# Minibinder design against a flavin reductase family protein

Target sequence: MTKLKLGPQALLYPMPAFLVGSLTAGKANFITVAWGGIACGDPPMVSIAIRHTRHSLKGIMENKAFSVNIPDASLVRETDYCGIVSGAKTDKAAACRFRVFYGKQPGAPLIEQCPLNLECELHTTVNLGSHLLVIGRITECHISEECLTSGRADVNKINPIVYTTGQAQYQALGQFLGKAFSIGTELKT

Starting binder sequence: GSSKLSAEESERMSFEAAKLLHKILDGKYSEGDVAELRELLRIFEEDDDEPDEQSYDEIRMTLRRV

A model of the two together, with the target as the first chain:
Amino acid sequence: MTKLKLGPQALLYPMPAFLVGSLTAGKANFITVAWGGIACGDPPMVSIAIRHTRHSLKGIMENKAFSVNIPDASLVRETDYCGIVSGAKTDKAAACRFRVFYGKQPGAPLIEQCPLNLECELHTTVNLGSHLLVIGRITECHISEECLTSGRADVNKINPIVYTTGQAQYQALGQFLGKAFSIGTELKT
Amino acid sequence: GSSKLSAEESERMSFEAAKLLHKILDGKYSEGDVAELRELLRIFEEDDDEPDEQSYDEIRMTLRRV
């Protein structure tokens, strides 16, 4: 099988699609971020990469807080819209008909329609060049009751979105492939 | 703050930039399409509240390969 070299590119698959919420001048804004994930388990932390010039960054730095909202596939249009349109000029929450609520962090606006919401306190940032790596400590998780199975988050009920950098496409999750830390033992029989 | 583009103009131009991006990604584009997309990006970069939503990362990466 032939391999080709593509040079250095930001091609790390799969990618999520997060709606990152912030509060600037008392107004909630949401931006779509694919370049993020869990940064630490204990204490629980998330990372997101944000360009230096983003409107959301002002609110995050001012309030030392932000949210990460996990949309389900039914919100793909709203998720895409928040990745195109500037929150500095448009009230994206109104345009998307988001119902905004708050938990403990007043600087972390949450989206009711999203199955899963993370309240984050700013922990630190790392300047990487075009992007600032923003690390947040997860101080609370909210989950829609219908997305639980036996008291645990159920990813099939959450039904999150996968983003594909390069192709600029969204997809849903695929088929179940097997239990982690179990299916691999089949290699030793 | 103060901006050269209205909210309506900025949104319309953002949608147009996204359409041009997909023409390029689909391989169905002209030199004029690339030039128009570069011009839109330049206009956005000069705006007081420069937009840098995820689509603009895709645009920048795509234009580097053209």

All structures and effects described here are computed predictions, and none rests on a binding measurement.

Variant 1. Asp49Ile with Glu58Leu is expected to hurt badly, so the starting design stays. In that design, the binder's loop residue Asp49 rests against target Ala88. Glu58, in the binder's third helix, lies against target Thr165 and hydrogen bonds to Tyr163 and the backbone of Gly166. Leucine cannot make those side-chain bonds, which is a plausible cause. However, the variant cannot be placed reliably on the target, and the two mutations are not separated.

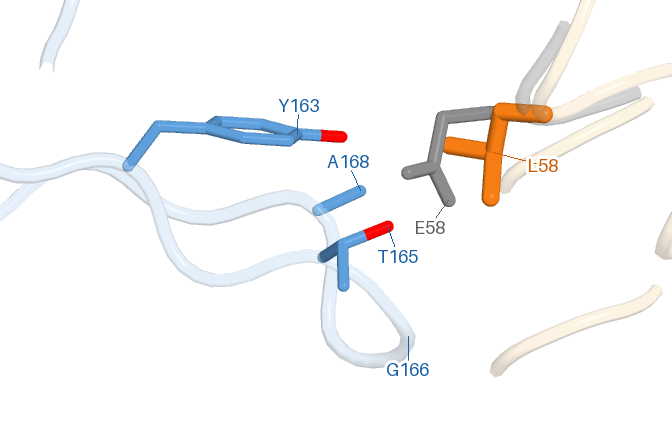
Glu58Leu near target Tyr163, Thr165, Gly166 and Ala168, with the old side chain in gray, the new one in orange and target residues in blue. Only one of the repeated predictions is pictured each time, with dashes for its possible hydrogen bonds; the text counts only contacts that most of the models share.

Variant 2. Glu53Gln and Arg60Leu, both in the third helix, are expected to help, and this becomes the best design so far. Glu53 lay along target residues Gly83 to Ser86 and formed a salt bridge with Lys92. The neutral Gln53 sits elsewhere, against target Ile50 and Arg51, hydrogen bonding to the backbone of Ala49 and Arg51. Its amide can donate hydrogen bonds, which a charged carboxylate cannot. Arg60 held a positive charge close to target Arg51, whereas Leu60 only grazes that residue and presumably relieves the repulsion. Either mutation could account for the gain.

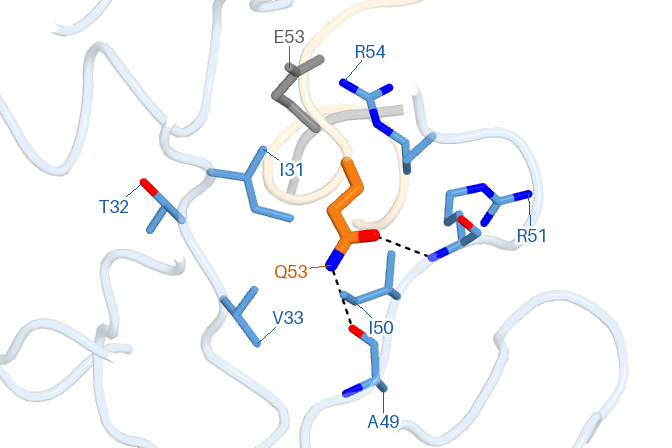
Glu53Gln with target Ile31, Thr32, Val33, Ala49, Ile50, Arg51 and Arg54.

Variant 3. The first-helix pair Ala7Ile and Glu11Ala is expected to hurt considerably and is dropped. Ile7 leans on target Lys89 just as alanine did. Glu11 lay against target Tyr81 and hydrogen bonded to it, while the short Ala11 has no lasting contact. Leaving Tyr81 uncovered may be costly, though the extra bulk at binder position 7 could also be responsible.

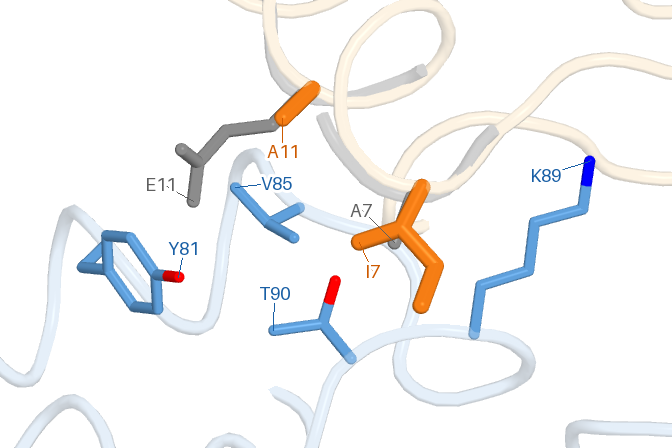
Ala7Ile and Glu11Ala with target Tyr81, Val85, Lys89 and Thr90.

Variant 4. Leu25Val with Leu60Pro is also expected to hurt a great deal, and variant 2 remains the best design so far. Both leucines are peripheral: Leu25, in the first helix, brushes target Gly166 to Ala168, and Leu60 brushes Arg51. The variant has no dependable placement on the target. Damage to the binder's own fold is a likelier reason than lost contacts, since proline breaks helical hydrogen bonding and valine suits a helix less well than leucine.

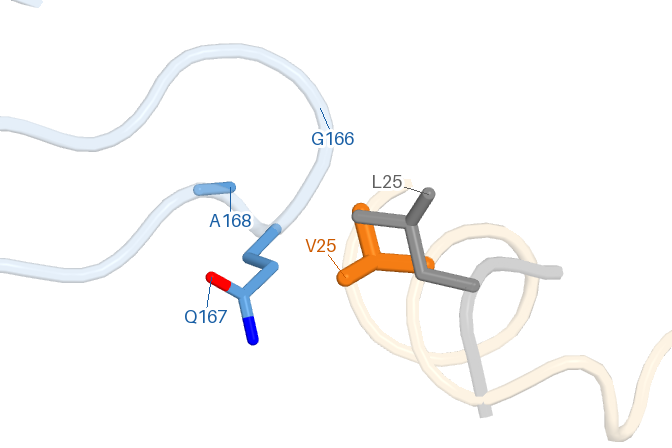
Leu25Val, with the variant laid onto the earlier design's pose, beside target Gly166, Gln167 and Ala168.

Variant 5. Ala7Leu together with Gln54Ile is expected to hurt, and neither is kept. Leu7 retains the contact with target Lys89 and reaches Thr90 as well. In the third helix, Ile54 meets the same target residues that glutamine did: Thr32, Gly83 and Tyr163. These contacts do not explain the decline, but adding aliphatic surface at both positions brings no predicted benefit.

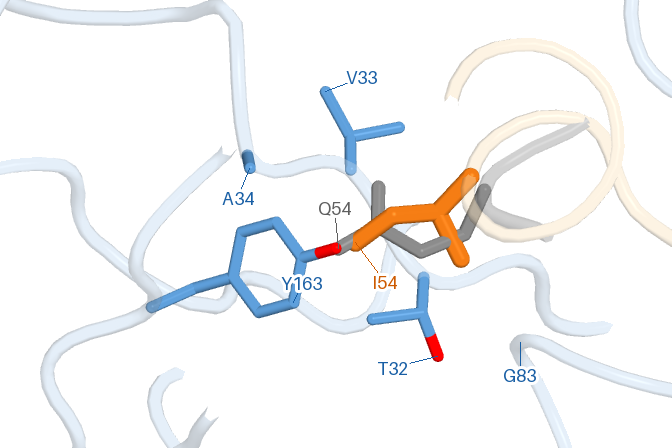
Gln54Ile with target Thr32, Val33, Ala34, Gly83 and Tyr163.

Variant 6. Ser3Asp and Gln54Ala are expected to make little difference, so variant 2 stands. Position 3, in the binder's opening loop, has no stable target contact with either side chain. Ala54 still touches target Gly83 but no longer reaches Thr32 or Tyr163. That this is tolerated suggests glutamine gains little from the site.

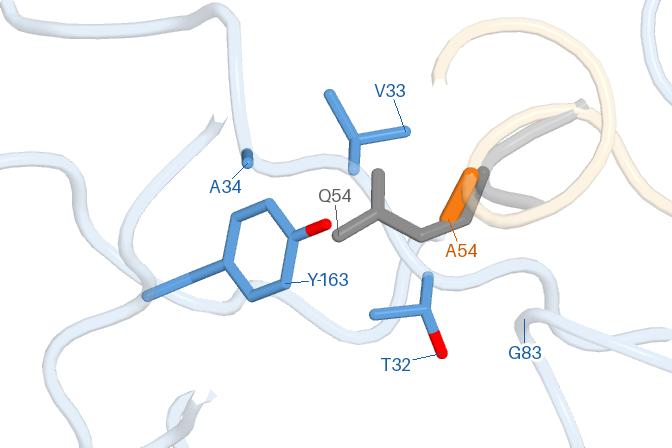
Gln54Ala with target Thr32, Val33, Ala34, Gly83 and Tyr163.

Variant 7. The combination of Ser3Asn and Pro51Glu is expected to hurt and is set aside. Asn3, like serine, makes no lasting contact. Pro51, in the loop before the third helix, made a backbone hydrogen bond to target Arg54. Glu51 instead hydrogen bonds to target Asn29 and Ser56 and lies against Ile31, His55, Ser86 and Gly87. Meanwhile the binder's Asp52 loses its contacts with target Ile31 and Cys82 and its backbone bond to Ile84. Proline's rigidity probably holds the loop in a shape worth more than the new contacts.

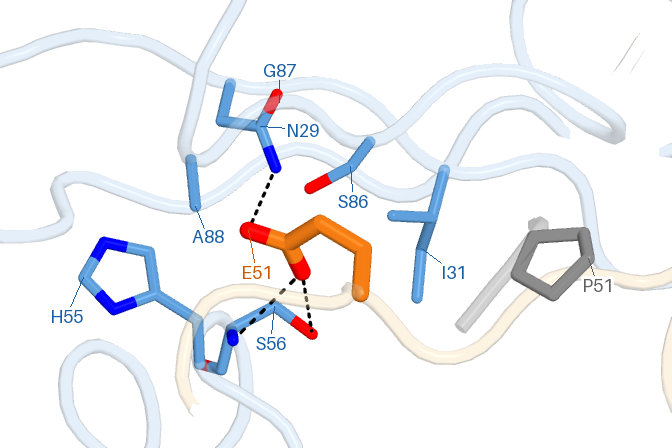
Pro51Glu, with the old binder laid onto the new pose, among target Asn29, Ile31, His55, Ser56, Ser86 and Gly87.

Variant 8. With Glu11Lys and Asp49Ala, the expected result is essentially unchanged, and the mutations are not carried forward. Lys11 gives up target Tyr81 and settles against Val85. Ala49 loses the salt bridge that aspartate made with target Lys89, and the binder's Asp47 loses its bridge to that lysine too. Neither these bridges nor the hydrogen bond to Tyr81 appears essential. Read alongside variant 3, this hints that a long, flexible side chain at position 11 may matter more than its charge.

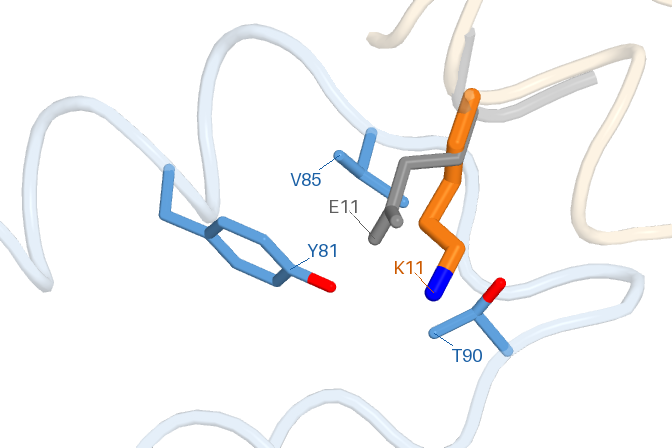
Glu11Lys with target Tyr81, Val85 and Thr90.

Variant 9. Gln54Phe and Tyr56Phe are expected to help, and the result replaces variant 2 as the best design so far. Phe54 keeps glutamine's contacts with target Thr32, Gly83 and Tyr163 and extends to Val33, Ala34 and Tyr170. A flat aromatic ring plausibly fills this pocket of small residues and tyrosines better than glutamine, isoleucine or alanine. Phe56, also in the third helix, lies against target Arg51 as tyrosine did. Nearby, the binder's Asp48 gains a salt bridge with target Arg54, and Gln53 trades its bond to the Ala49 backbone for one to the Thr32 backbone. The contacts point to Phe54, although its effect is not isolated.

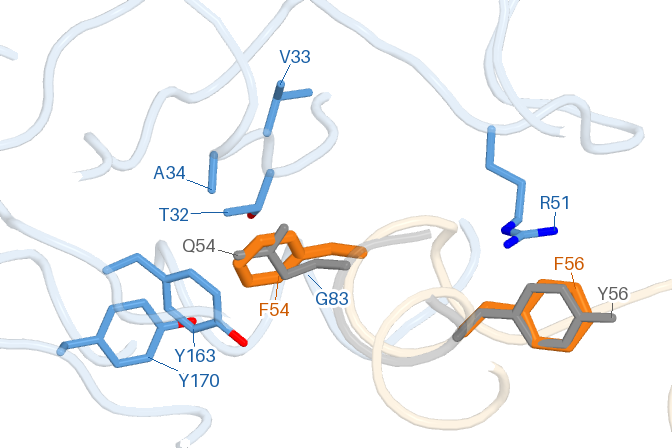
Gln54Phe and Tyr56Phe with target Thr32, Val33, Ala34, Arg51, Gly83, Tyr163 and Tyr170.

Variant 10. Asp48Pro with Arg65Gln is expected to hurt severely, leaving variant 9 in place. The binder's loop residue Asp48 held target Arg54 through a salt bridge and a backbone hydrogen bond. Proline has neither a charge nor a backbone NH, and it makes no stable contact. The binder's Asp52 again loses its backbone bond to target Ile84. Near the end of the third helix, Gln65 preserves arginine's hydrogen bond to target Gln9, so the disturbed loop is the more likely cause.

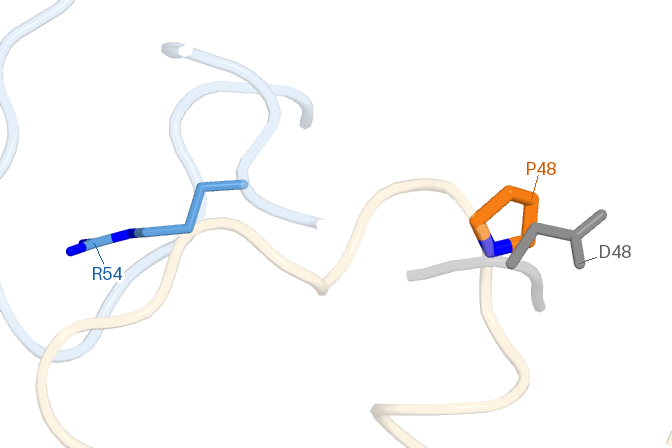
Asp48Pro beside target Arg54.

Variant 11. Glu11Tyr and Asp57Glu are expected to hurt markedly and are discarded. Tyr11 lies against target Tyr81 and Val85, without glutamate's hydrogen bond. In the third helix, Glu57 keeps aspartate's salt bridge with target Arg51 and hydrogen bond to His131, and also touches Trp35. Elsewhere, the binder's Ser14 leaves target Ile84, and Glu50 replaces Asp48 as the salt-bridge partner of target Arg54. The larger side chains may shift the binder, but the contacts do not clearly explain so large a loss.

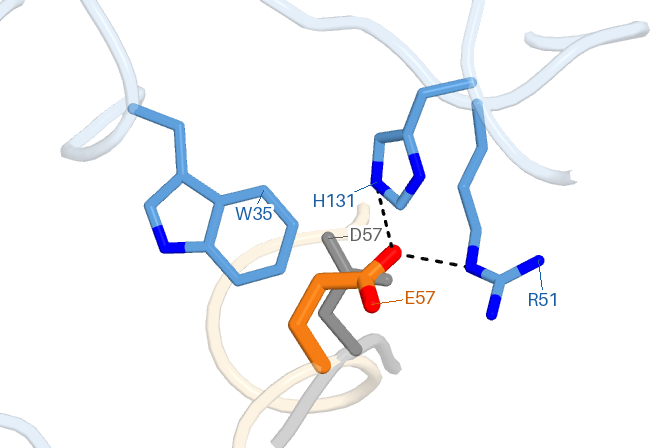
Asp57Glu with target Trp35, Arg51 and His131.

Variant 12. Glu50Gln combined with the reversion Phe54Gln is expected to hurt, so variant 9 stays. In the binder's loop, Glu50 touched target Thr53 and hydrogen bonded to the backbone of Arg54, while Gln50 lies against Arg54 and hydrogen bonds to it. Gln54 falls short of target Val33, Ala34 and Tyr170, and the binder's Asp48 loses its salt bridge. Because Phe56 is still present, the result supports Phe54 as the useful part of variant 9, though the lost charge at position 50 may contribute.

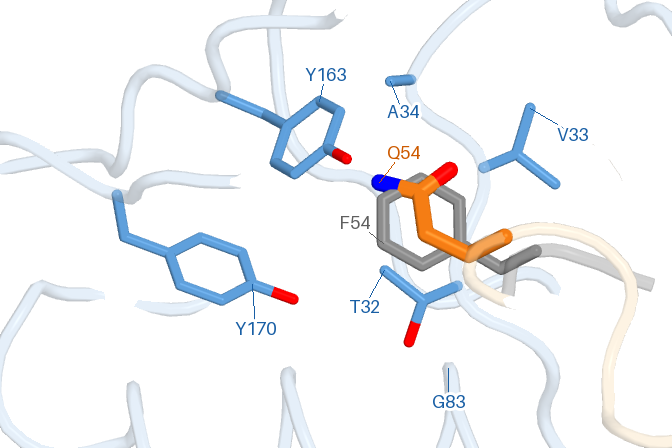
Phe54Gln with target Thr32, Val33, Ala34, Gly83, Tyr163 and Tyr170.

Variant 13. Glu50Lys with Gln53Phe is expected to hurt heavily and is not adopted. Lys50 still touches target Thr53, but loses the bond to the Arg54 backbone and brings positive charge toward that arginine. Gln53 hydrogen bonded to the backbone of target Thr32 and Arg51, which a phenyl ring cannot do. Phe53 lies against target Ile84 and Val85 instead, with a backbone bond to Arg54. The Asp48 salt bridge also disappears. Both mutations offer plausible reasons for the loss.

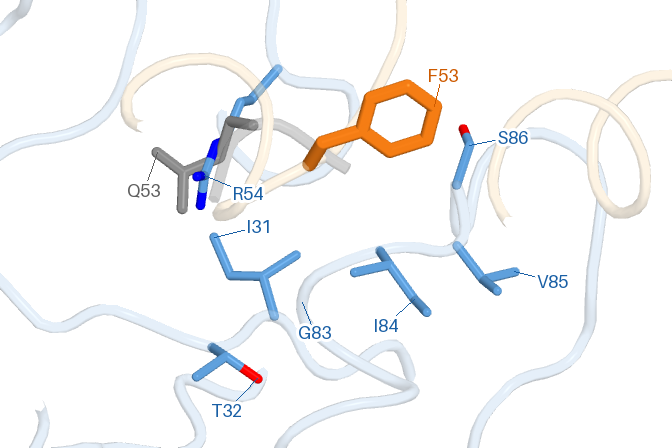
Gln53Phe with target Ile31, Thr32, Arg54, Gly83, Ile84, Val85 and Ser86.

Variant 14. Ser14Leu and Glu45Gln are expected to hurt greatly, and the best design so far is unchanged. Ser14, in the first helix, sits against target Ile84, while Glu45, in the second, only skims target Arg54. No trustworthy placement emerges for the variant, so any explanation is tentative. Leucine may be too large for the space beside Ile84, and glutamine removes a negative charge near the arginine.

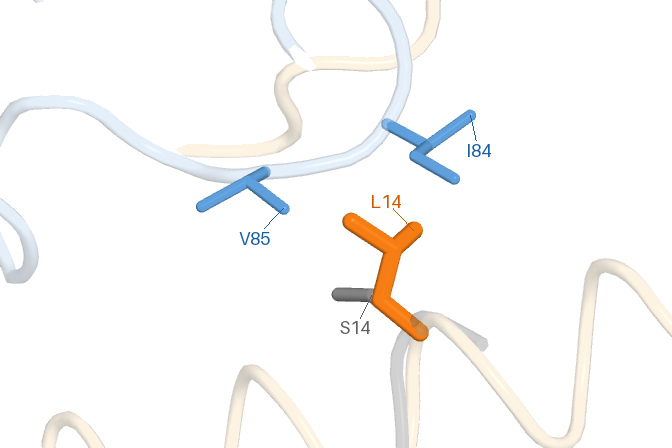
Ser14Leu with target Ile84 and Val85.

Variant 15. The pair Phe54Gly and Leu60Gln is expected to hurt and is left behind. Gly54 makes only faint contact with target Thr32 and Gly83, vacating the pocket that the ring filled. Glycine also tends to destabilize a helix. Gln60 loses leucine's already marginal contact with target Arg51, so the emptied pocket seems the likelier explanation.

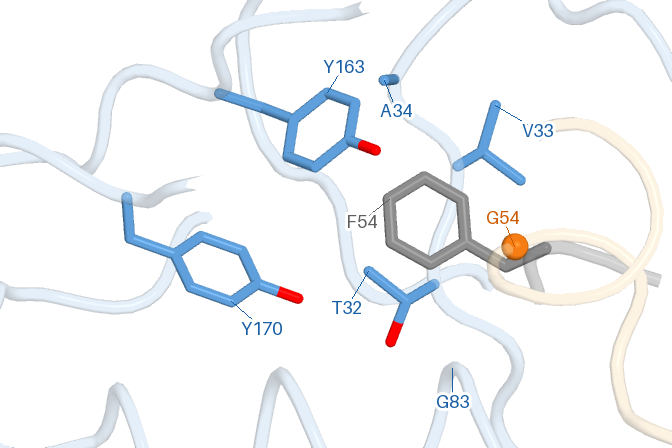
Phe54Gly with target Thr32, Val33, Ala34, Gly83, Tyr163 and Tyr170.

Variant 16. Phe15Tyr with Gln53Met is expected to hurt substantially, and variant 9 is retained. Phe15, in the first helix, covered target Tyr81, Ile84 and Val85, whereas the more polar Tyr15 touches only Ile84. Met53 loses glutamine's hydrogen bonds and, much like Phe53, lies against target Ile84 with a backbone bond to Arg54. The resemblance suggests that position 53 needs its amide, though the added hydroxyl at position 15 may share the blame.

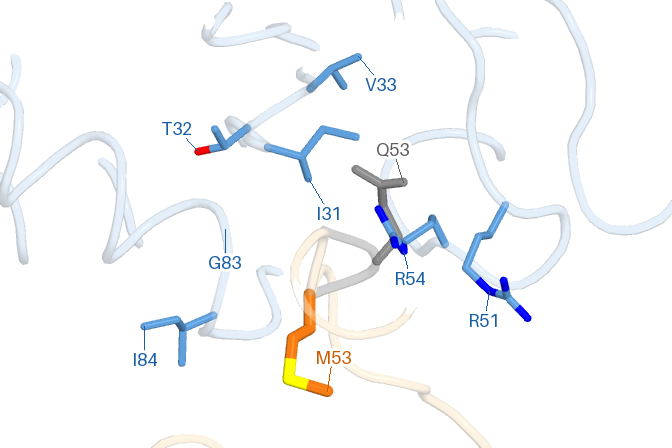
Gln53Met with target Ile31, Thr32, Val33, Arg51, Arg54, Gly83 and Ile84.

The best design overall is variant 9, which carries Glu53Gln, Gln54Phe, Tyr56Phe and Arg60Leu. It is predicted to be far better than the starting design, and its interface is modelled with confidence.

Final binder sequence: GSSKLSAEESERMSFEAAKLLHKILDGKYSEGDVAELRELLRIFEEDDDEPDQFSFDEILMTLRRV

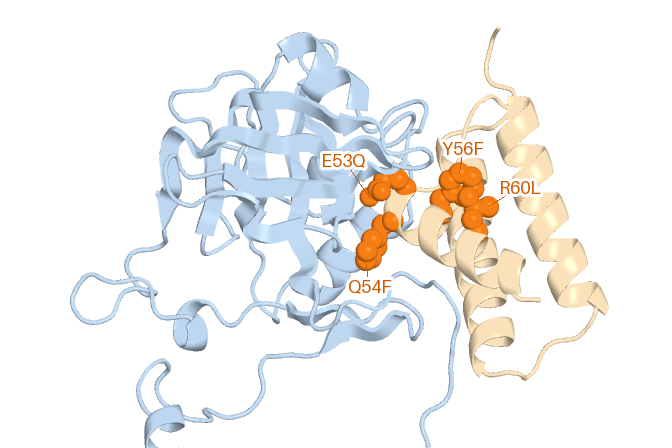
The whole final complex, with the target in pale blue, the binder in pale orange and side chains that differ from the start as orange spheres.

The predictions favor an interface carried by the binder's third helix and the loop before it, although every mutation was tested as part of a pair. The best-supported choices are an aromatic ring at position 54, in the target pocket lined by Thr32 to Ala34, Gly83, Tyr163 and Tyr170, and glutamine at position 53 to hydrogen bond with the target backbone. They also favor keeping Asp57 against target Arg51 and His131, Glu58 against Tyr163 and Gly166, and an uncharged, helix-compatible residue such as leucine at position 60.

In the loop, the predictions favor acidic residues at positions 48 and 50 near target Arg54, with Pro51 retained and Asp52 seated against target Ile84. In the first helix, they favor small residues at positions 7 and 14, a long flexible one at 11, and Phe15 over target Tyr81, Ile84 and Val85. Positions 3 and 49 appear more tolerant, at least of small side chains. The changes to avoid, on these predictions, are new prolines at 48 or 60, hydrophobic replacements at 53 or 58, removal of the ring at 54, and positive charge near the target's Arg51 and Arg54.